Interviewer: The binder covers a surface of helix, loop and strand on a DUF4920 domain-containing protein from Alteromonadales.

The target sequence is: MPILNKNKRVLGALLTFASLSMSGVSHAETLHFGEALTHQPPVAVSAILASPEAYLDKTVTIEGTVVGVCSMRGCWADIASDARFQKLRLKVQDGDMVFPMHAKGRKAIATGKLYAVHLSQAQTQRYLAALAKRNGEDFDPKTVTEGMAIYQVEPVAVDILD

The starting nanobody is: QVQLQESGGGLVQPGGSLRLSCAASGFNFVIYGMGWVRQAPGEGREWVSAIIPIGSSTYYADSVKGRFTIARDNVKNTLYLLMDSLKSDDTAVYYCARAKSNFALGPDAFAYWGQGTQVTVSS

How do they meet?

Designer: The binder's CDR1 lies along target Thr143 to Glu146, CDR2 meets the helix bearing target Leu128 and Leu131, and CDR3 reaches target Leu49 and Met148. Numbering is sequential along each chain. Every structure and outcome here comes from computation, with no measurement behind it.

Interviewer: The first step changes the binder by Ile31Pro, Gly55Ile, Lys100Arg and Gly106Asp. What happens?

Designer: It is predicted to be very harmful, leaving no reliable pose. Ile31 rests against target Leu128, Val144, Glu146 and Met148. Proline might lose that packing and distort CDR1, but any of the four changes could contribute.

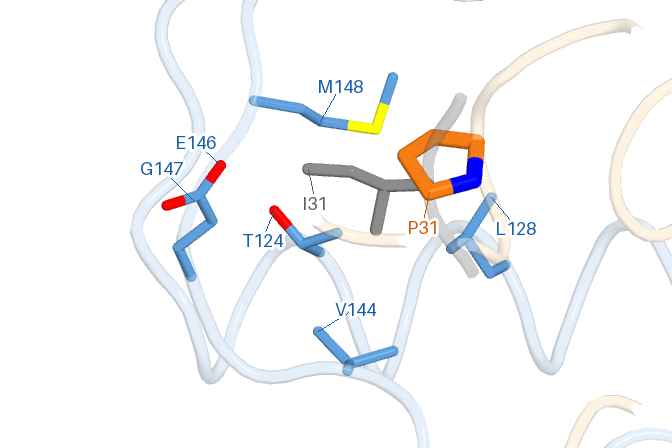
Ile31Pro near target Leu128, Val144 and Met148, with the old side chain gray, the new one orange and target residues blue. Throughout, dashed lines are the polar contacts of just the one model drawn; the discussion ignores those that don't recur across predictions.

Interviewer: What about Asn102Ser with Phe103Met?

Designer: The pair is predicted to be harmless, with no gain, so the start remains the working design. Position 102 trades packing against target Met148 for a hydrogen bond to the Ala149 backbone. Met103 meets target Leu128, where phenylalanine touches Tyr127, Leu131 and Met148. These exchanges may roughly cancel.

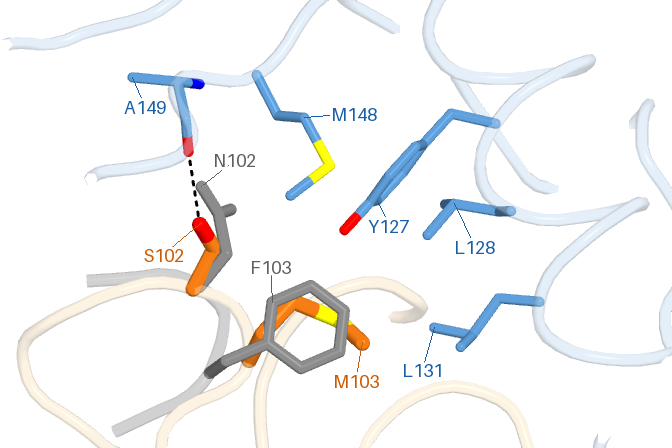
Phe103Met and Asn102Ser beside target Tyr127, Leu128, Met148 and Ala149.

Interviewer: And Asn28Tyr, Val30Gln, Gly55Asn and Phe103Val?

Designer: Together they are predicted to be severely harmful, and the binder's placement becomes uncertain. Asn28 hydrogen-bonds to the backbone of target Thr143, Thr145 and Glu146. A bulky tyrosine probably cannot reproduce the small amide's bonds, though its effect is not isolated.

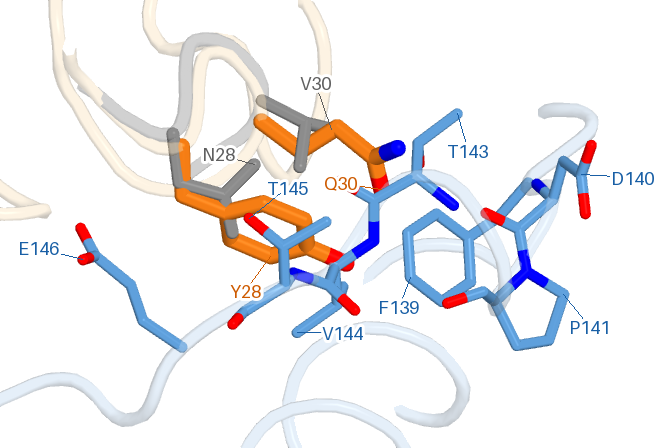
Asn28Tyr and Val30Gln, laid onto the earlier design's pose, near target Phe139 and Thr143 to Glu146.

Interviewer: How do Val30Thr, Lys100Phe, Leu105His and Asp108Glu fare?

Designer: They are predicted to be very harmful, with no dependable pose. Threonine puts a hydroxyl where Val30 packs against target Thr143 and Val144, which may be costly. The other three positions only graze the target, but could affect the shape of CDR3.

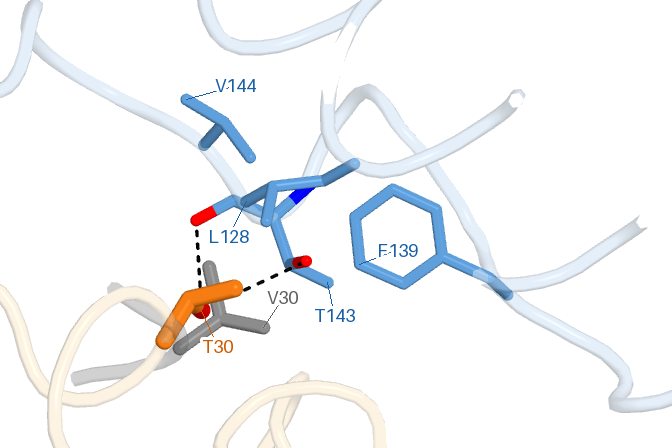
Val30Thr beside target Phe139, Thr143 and Val144.

Interviewer: What does Ser56Leu do alone?

Designer: It is predicted to be helpful and enters the working design. Ser56 contacts just target Glu137, through packing and a backbone hydrogen bond. Leucine loses that bond but spreads across target Leu131, Ala132, Asn135 and Glu137, taking over the first two from binder Ile54. The larger nonpolar side chain probably covers this end of the helix better.

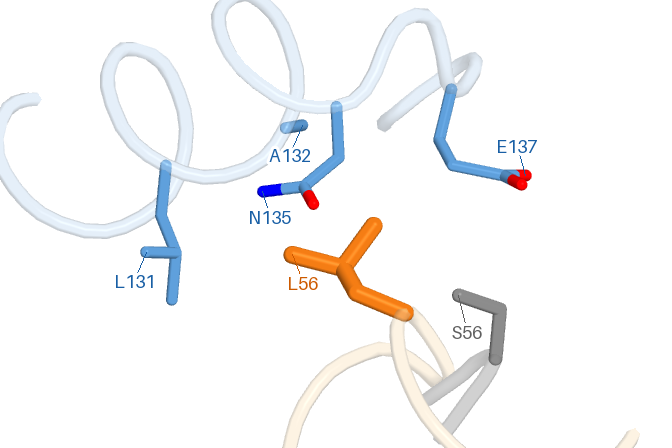
Ser56Leu with target Leu131, Ala132, Asn135 and Glu137.

Interviewer: What comes of Pro53Leu with Asn102Thr?

Designer: This step is predicted to be harmful and is dropped. Thr102 still touches target Met148 but lacks the bond Asn102 now makes to the target's Ala149 backbone. Position 53 hardly meets the target either way, while binder Ile31 loses target Leu128 and Val144.

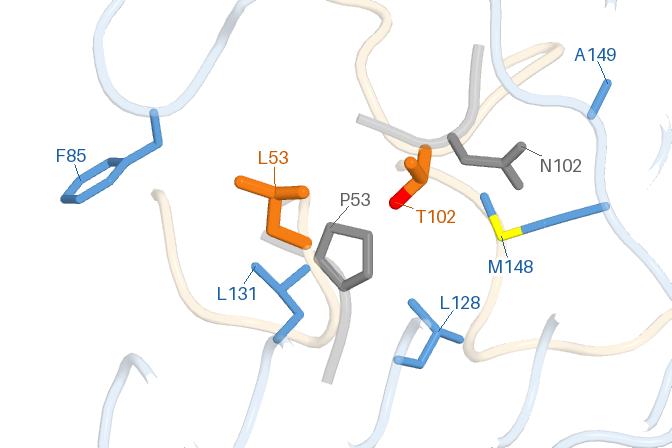
Asn102Thr and Pro53Leu near target Phe85, Leu128, Met148 and Ala149.

Interviewer: And Pro53Leu by itself?

Designer: That too is predicted to be harmful. Leucine only brushes target Leu128, Leu131 and Met148. Binder Ile31 loses the same packing, and Asn28 loses its bond to target Glu146. Proline's rigidity may help seat the neighboring loops in this design.

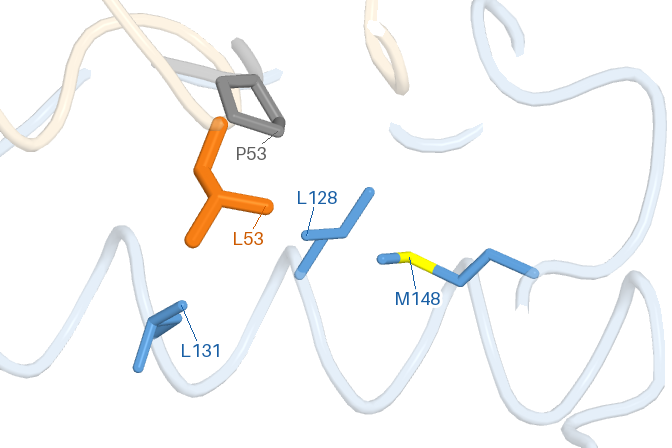
Pro53Leu beside target Leu128, Leu131 and Met148.

Interviewer: What about Val30Pro and Pro53Ile?

Designer: The prediction is harmful. Pro30 keeps target Thr143 but loses Val144, and Ile53 makes only glancing contact. Binder Asn28 loses all three bonds to the target backbone, suggesting that CDR1 shifts out of place.

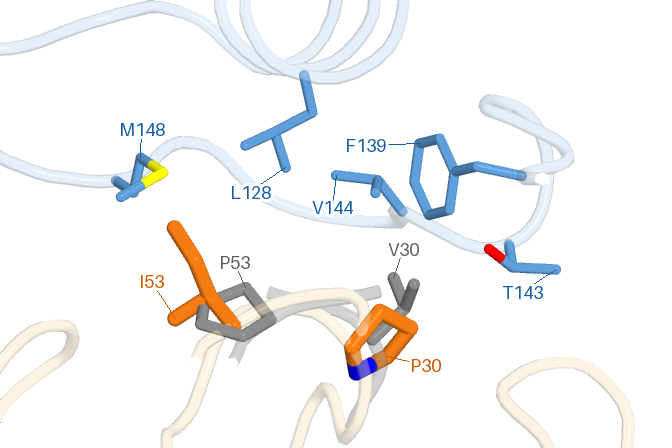
Val30Pro and Pro53Ile near target Leu128, Thr143, Val144 and Met148.

Interviewer: How does Ile54Val compare?

Designer: It is predicted to be harmless, about level with the working design, and is not kept. Valine reaches target Leu128 and Phe139 as isoleucine does, so the extra carbon seems dispensable.

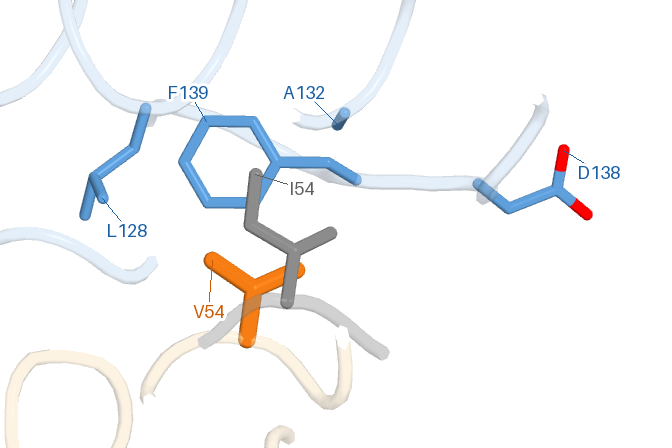
Ile54Val beside target Leu128 and Phe139.

Interviewer: And Ile54Val combined with Ile52Gly?

Designer: The pair is predicted to be helpful, and both changes carry forward. Val54 keeps the same partners, and binder Val30 gains target Phe139. Since Ile54Val alone is neutral, the gain points to Ile52Gly, alone or in partnership. Neither residue at 52 holds a lasting target contact, so removing its bulk may let the loops settle differently.

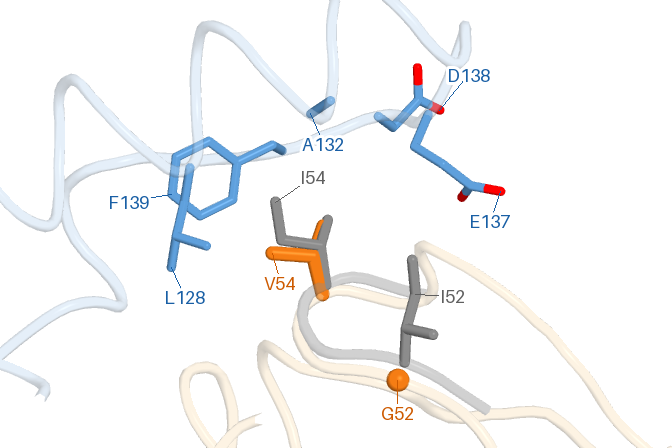
Ile54Val and Ile52Gly with target Leu128, Ala132 and Phe139.

Interviewer: What follows from Asn28Asp, Val30Ile, Leu56Ser and Lys100Ser?

Designer: They are predicted to be very harmful, and no convincing pose emerges. Aspartate lacks the amide hydrogens that Asn28 can donate to the target backbone. The step also reverses the leucine gain at 56 and removes Lys100's salt bridge to target Glu53, so several causes are plausible.

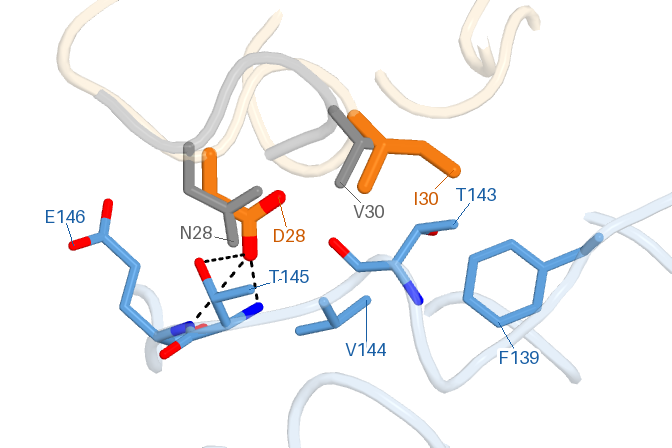
Asn28Asp and Val30Ile near target Phe139 and Thr143 to Glu146.

Interviewer: What about Gly55Ala with Lys100Ser?

Designer: This is predicted to be harmless but no better, so the working design stands. Position 55 still skims target Glu137. Ser100 gives up the salt bridge to target Glu53, which suggests that this charge pair matters little.

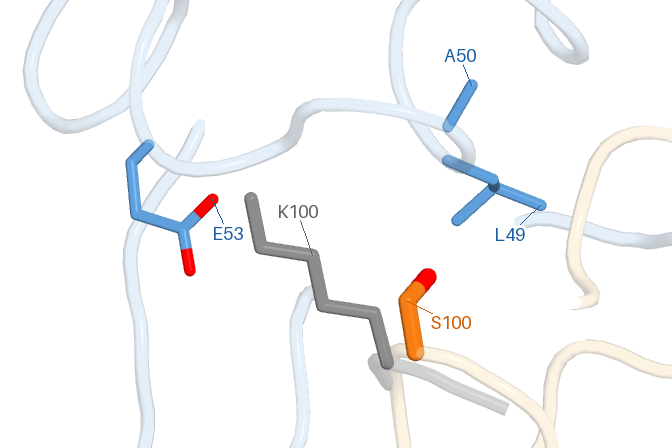
Lys100Ser beside target Leu49, Ala50 and Glu53.

Interviewer: And Asn28Arg, Gly55Thr, Leu56Asn and Ala104Ser?

Designer: The set is predicted to be severely harmful, with the binder no longer reliably placed. Arginine may be too long for Asn28's niche against the target loop, and a polar Asn56 may suit target Leu131 poorly. The four effects cannot be separated.

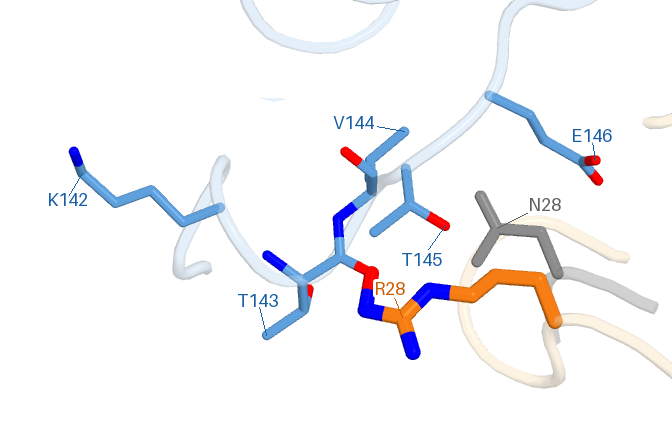
Asn28Arg along target Lys142 to Glu146.

Interviewer: How do Pro53Leu, Ser57Gly, Gly106Ser and Phe110Tyr fare?

Designer: They are predicted to be helpful, and all four join the working design. None touches the target more than lightly, before or after. Elsewhere, binder Tyr59 and Ser101 gain hydrogen bonds to the backbone of target Arg84 and Ala50 respectively, and binder Phe103 gains a backbone bond with target Gln86, though some packing is lost. The benefit looks indirect and belongs to no single change. Pro53Leu, harmful earlier, may depend on its neighbors or simply be outweighed.

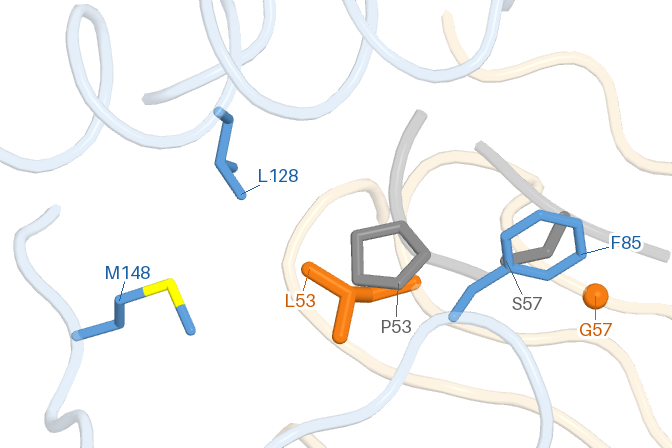
Pro53Leu and Ser57Gly near target Phe85, Leu128 and Met148.

Interviewer: What do Val30Tyr and Ala104Val do?

Designer: They are predicted to be very harmful, leaving the pose unresolved. Val30 fits against target Phe139, Thr143 and Val144, and Ala104 against target Ala50. Both replacements are larger, so crowding at either site is plausible.

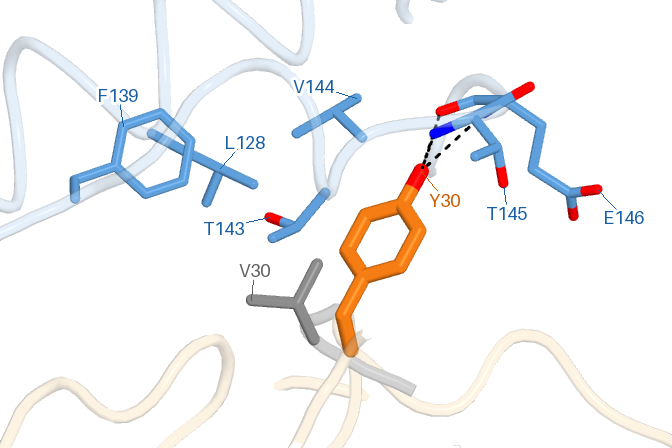
Val30Tyr beside target Phe139, Thr143 and Val144.

Interviewer: And Tyr32Phe, Leu53Asp, Ser101Asn and Phe103His?

Designer: Strongly harmful, by the prediction. Asn101 preserves serine's contacts, and position 32 has little to lose. His103 bonds to the target's Ala149 backbone and touches Ile150 and Tyr151, but gives up phenylalanine's packing against target Leu49 and Met148. Asp53 brings a charge near nonpolar target Leu128. Those two polar replacements may contribute, as may lost CDR1 contacts.

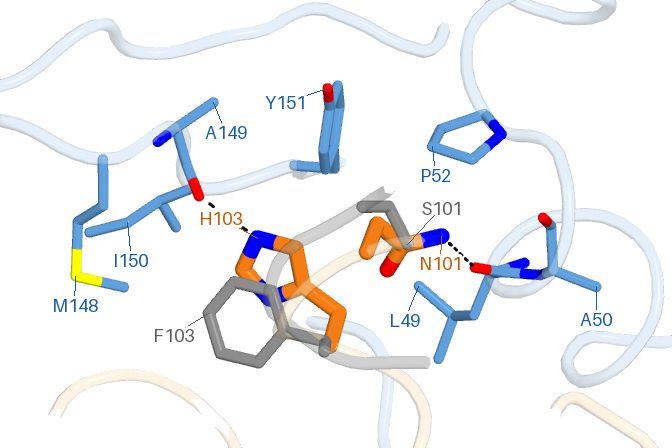
Phe103His and Ser101Asn among target Leu49, Ala50, Met148 and Ile150.

Interviewer: What about Tyr32Ser?

Designer: It is predicted to be harmful and is left out. Tyr32 only grazes target Glu146, and serine makes no lasting contact. Yet binder Asn28 loses its bonds to the backbone of target Thr143 and Thr145, and Ile31 loses target Glu146. The ring may brace CDR1.

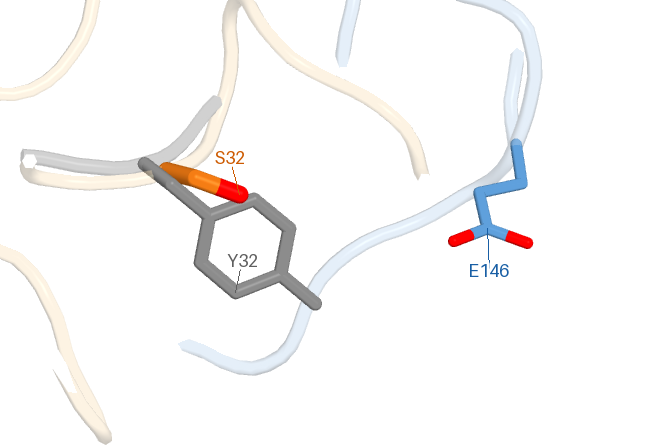
Tyr32Ser beside target Glu146.

Interviewer: Which design is best overall?

Designer: The one carrying Ile52Gly, Pro53Leu, Ile54Val, Ser56Leu, Ser57Gly, Gly106Ser and Phe110Tyr. It is predicted to be far better than the start, with a confidently modelled interface.

Its sequence is: QVQLQESGGGLVQPGGSLRLSCAASGFNFVIYGMGWVRQAPGEGREWVSAIGLVGLGTYYADSVKGRFTIARDNVKNTLYLLMDSLKSDDTAVYYCARAKSNFALSPDAYAYWGQGTQVTVSS

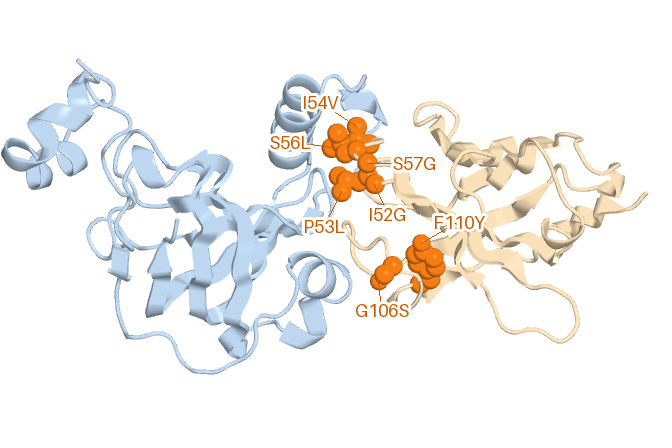
The whole final complex, with the target pale blue, the binder pale orange and side chains that differ from the start as orange spheres.

Interviewer: What does this target want from a binder?

Designer: The predictions favor a small amide at binder position 28 for the backbone of the target's Thr143 to Glu146 loop, with compact nonpolar residues at 30 and 31. In CDR2 they favor valine or isoleucine at 54 against target Leu128 and Phe139, leucine at 56 against target Leu131, and glycine at 52 alongside Val54. In CDR3, Ser101 bonds to the backbone of target Leu49 and Ala50, while a large nonpolar residue at 103 covers target Leu49, Met148 and Ile150.

They argue against trimming binder Tyr32 to serine. Less certainly, because these changes come in groups, they disfavor replacing Asn28, adding bulk or polarity at 30, and putting a charge at 53.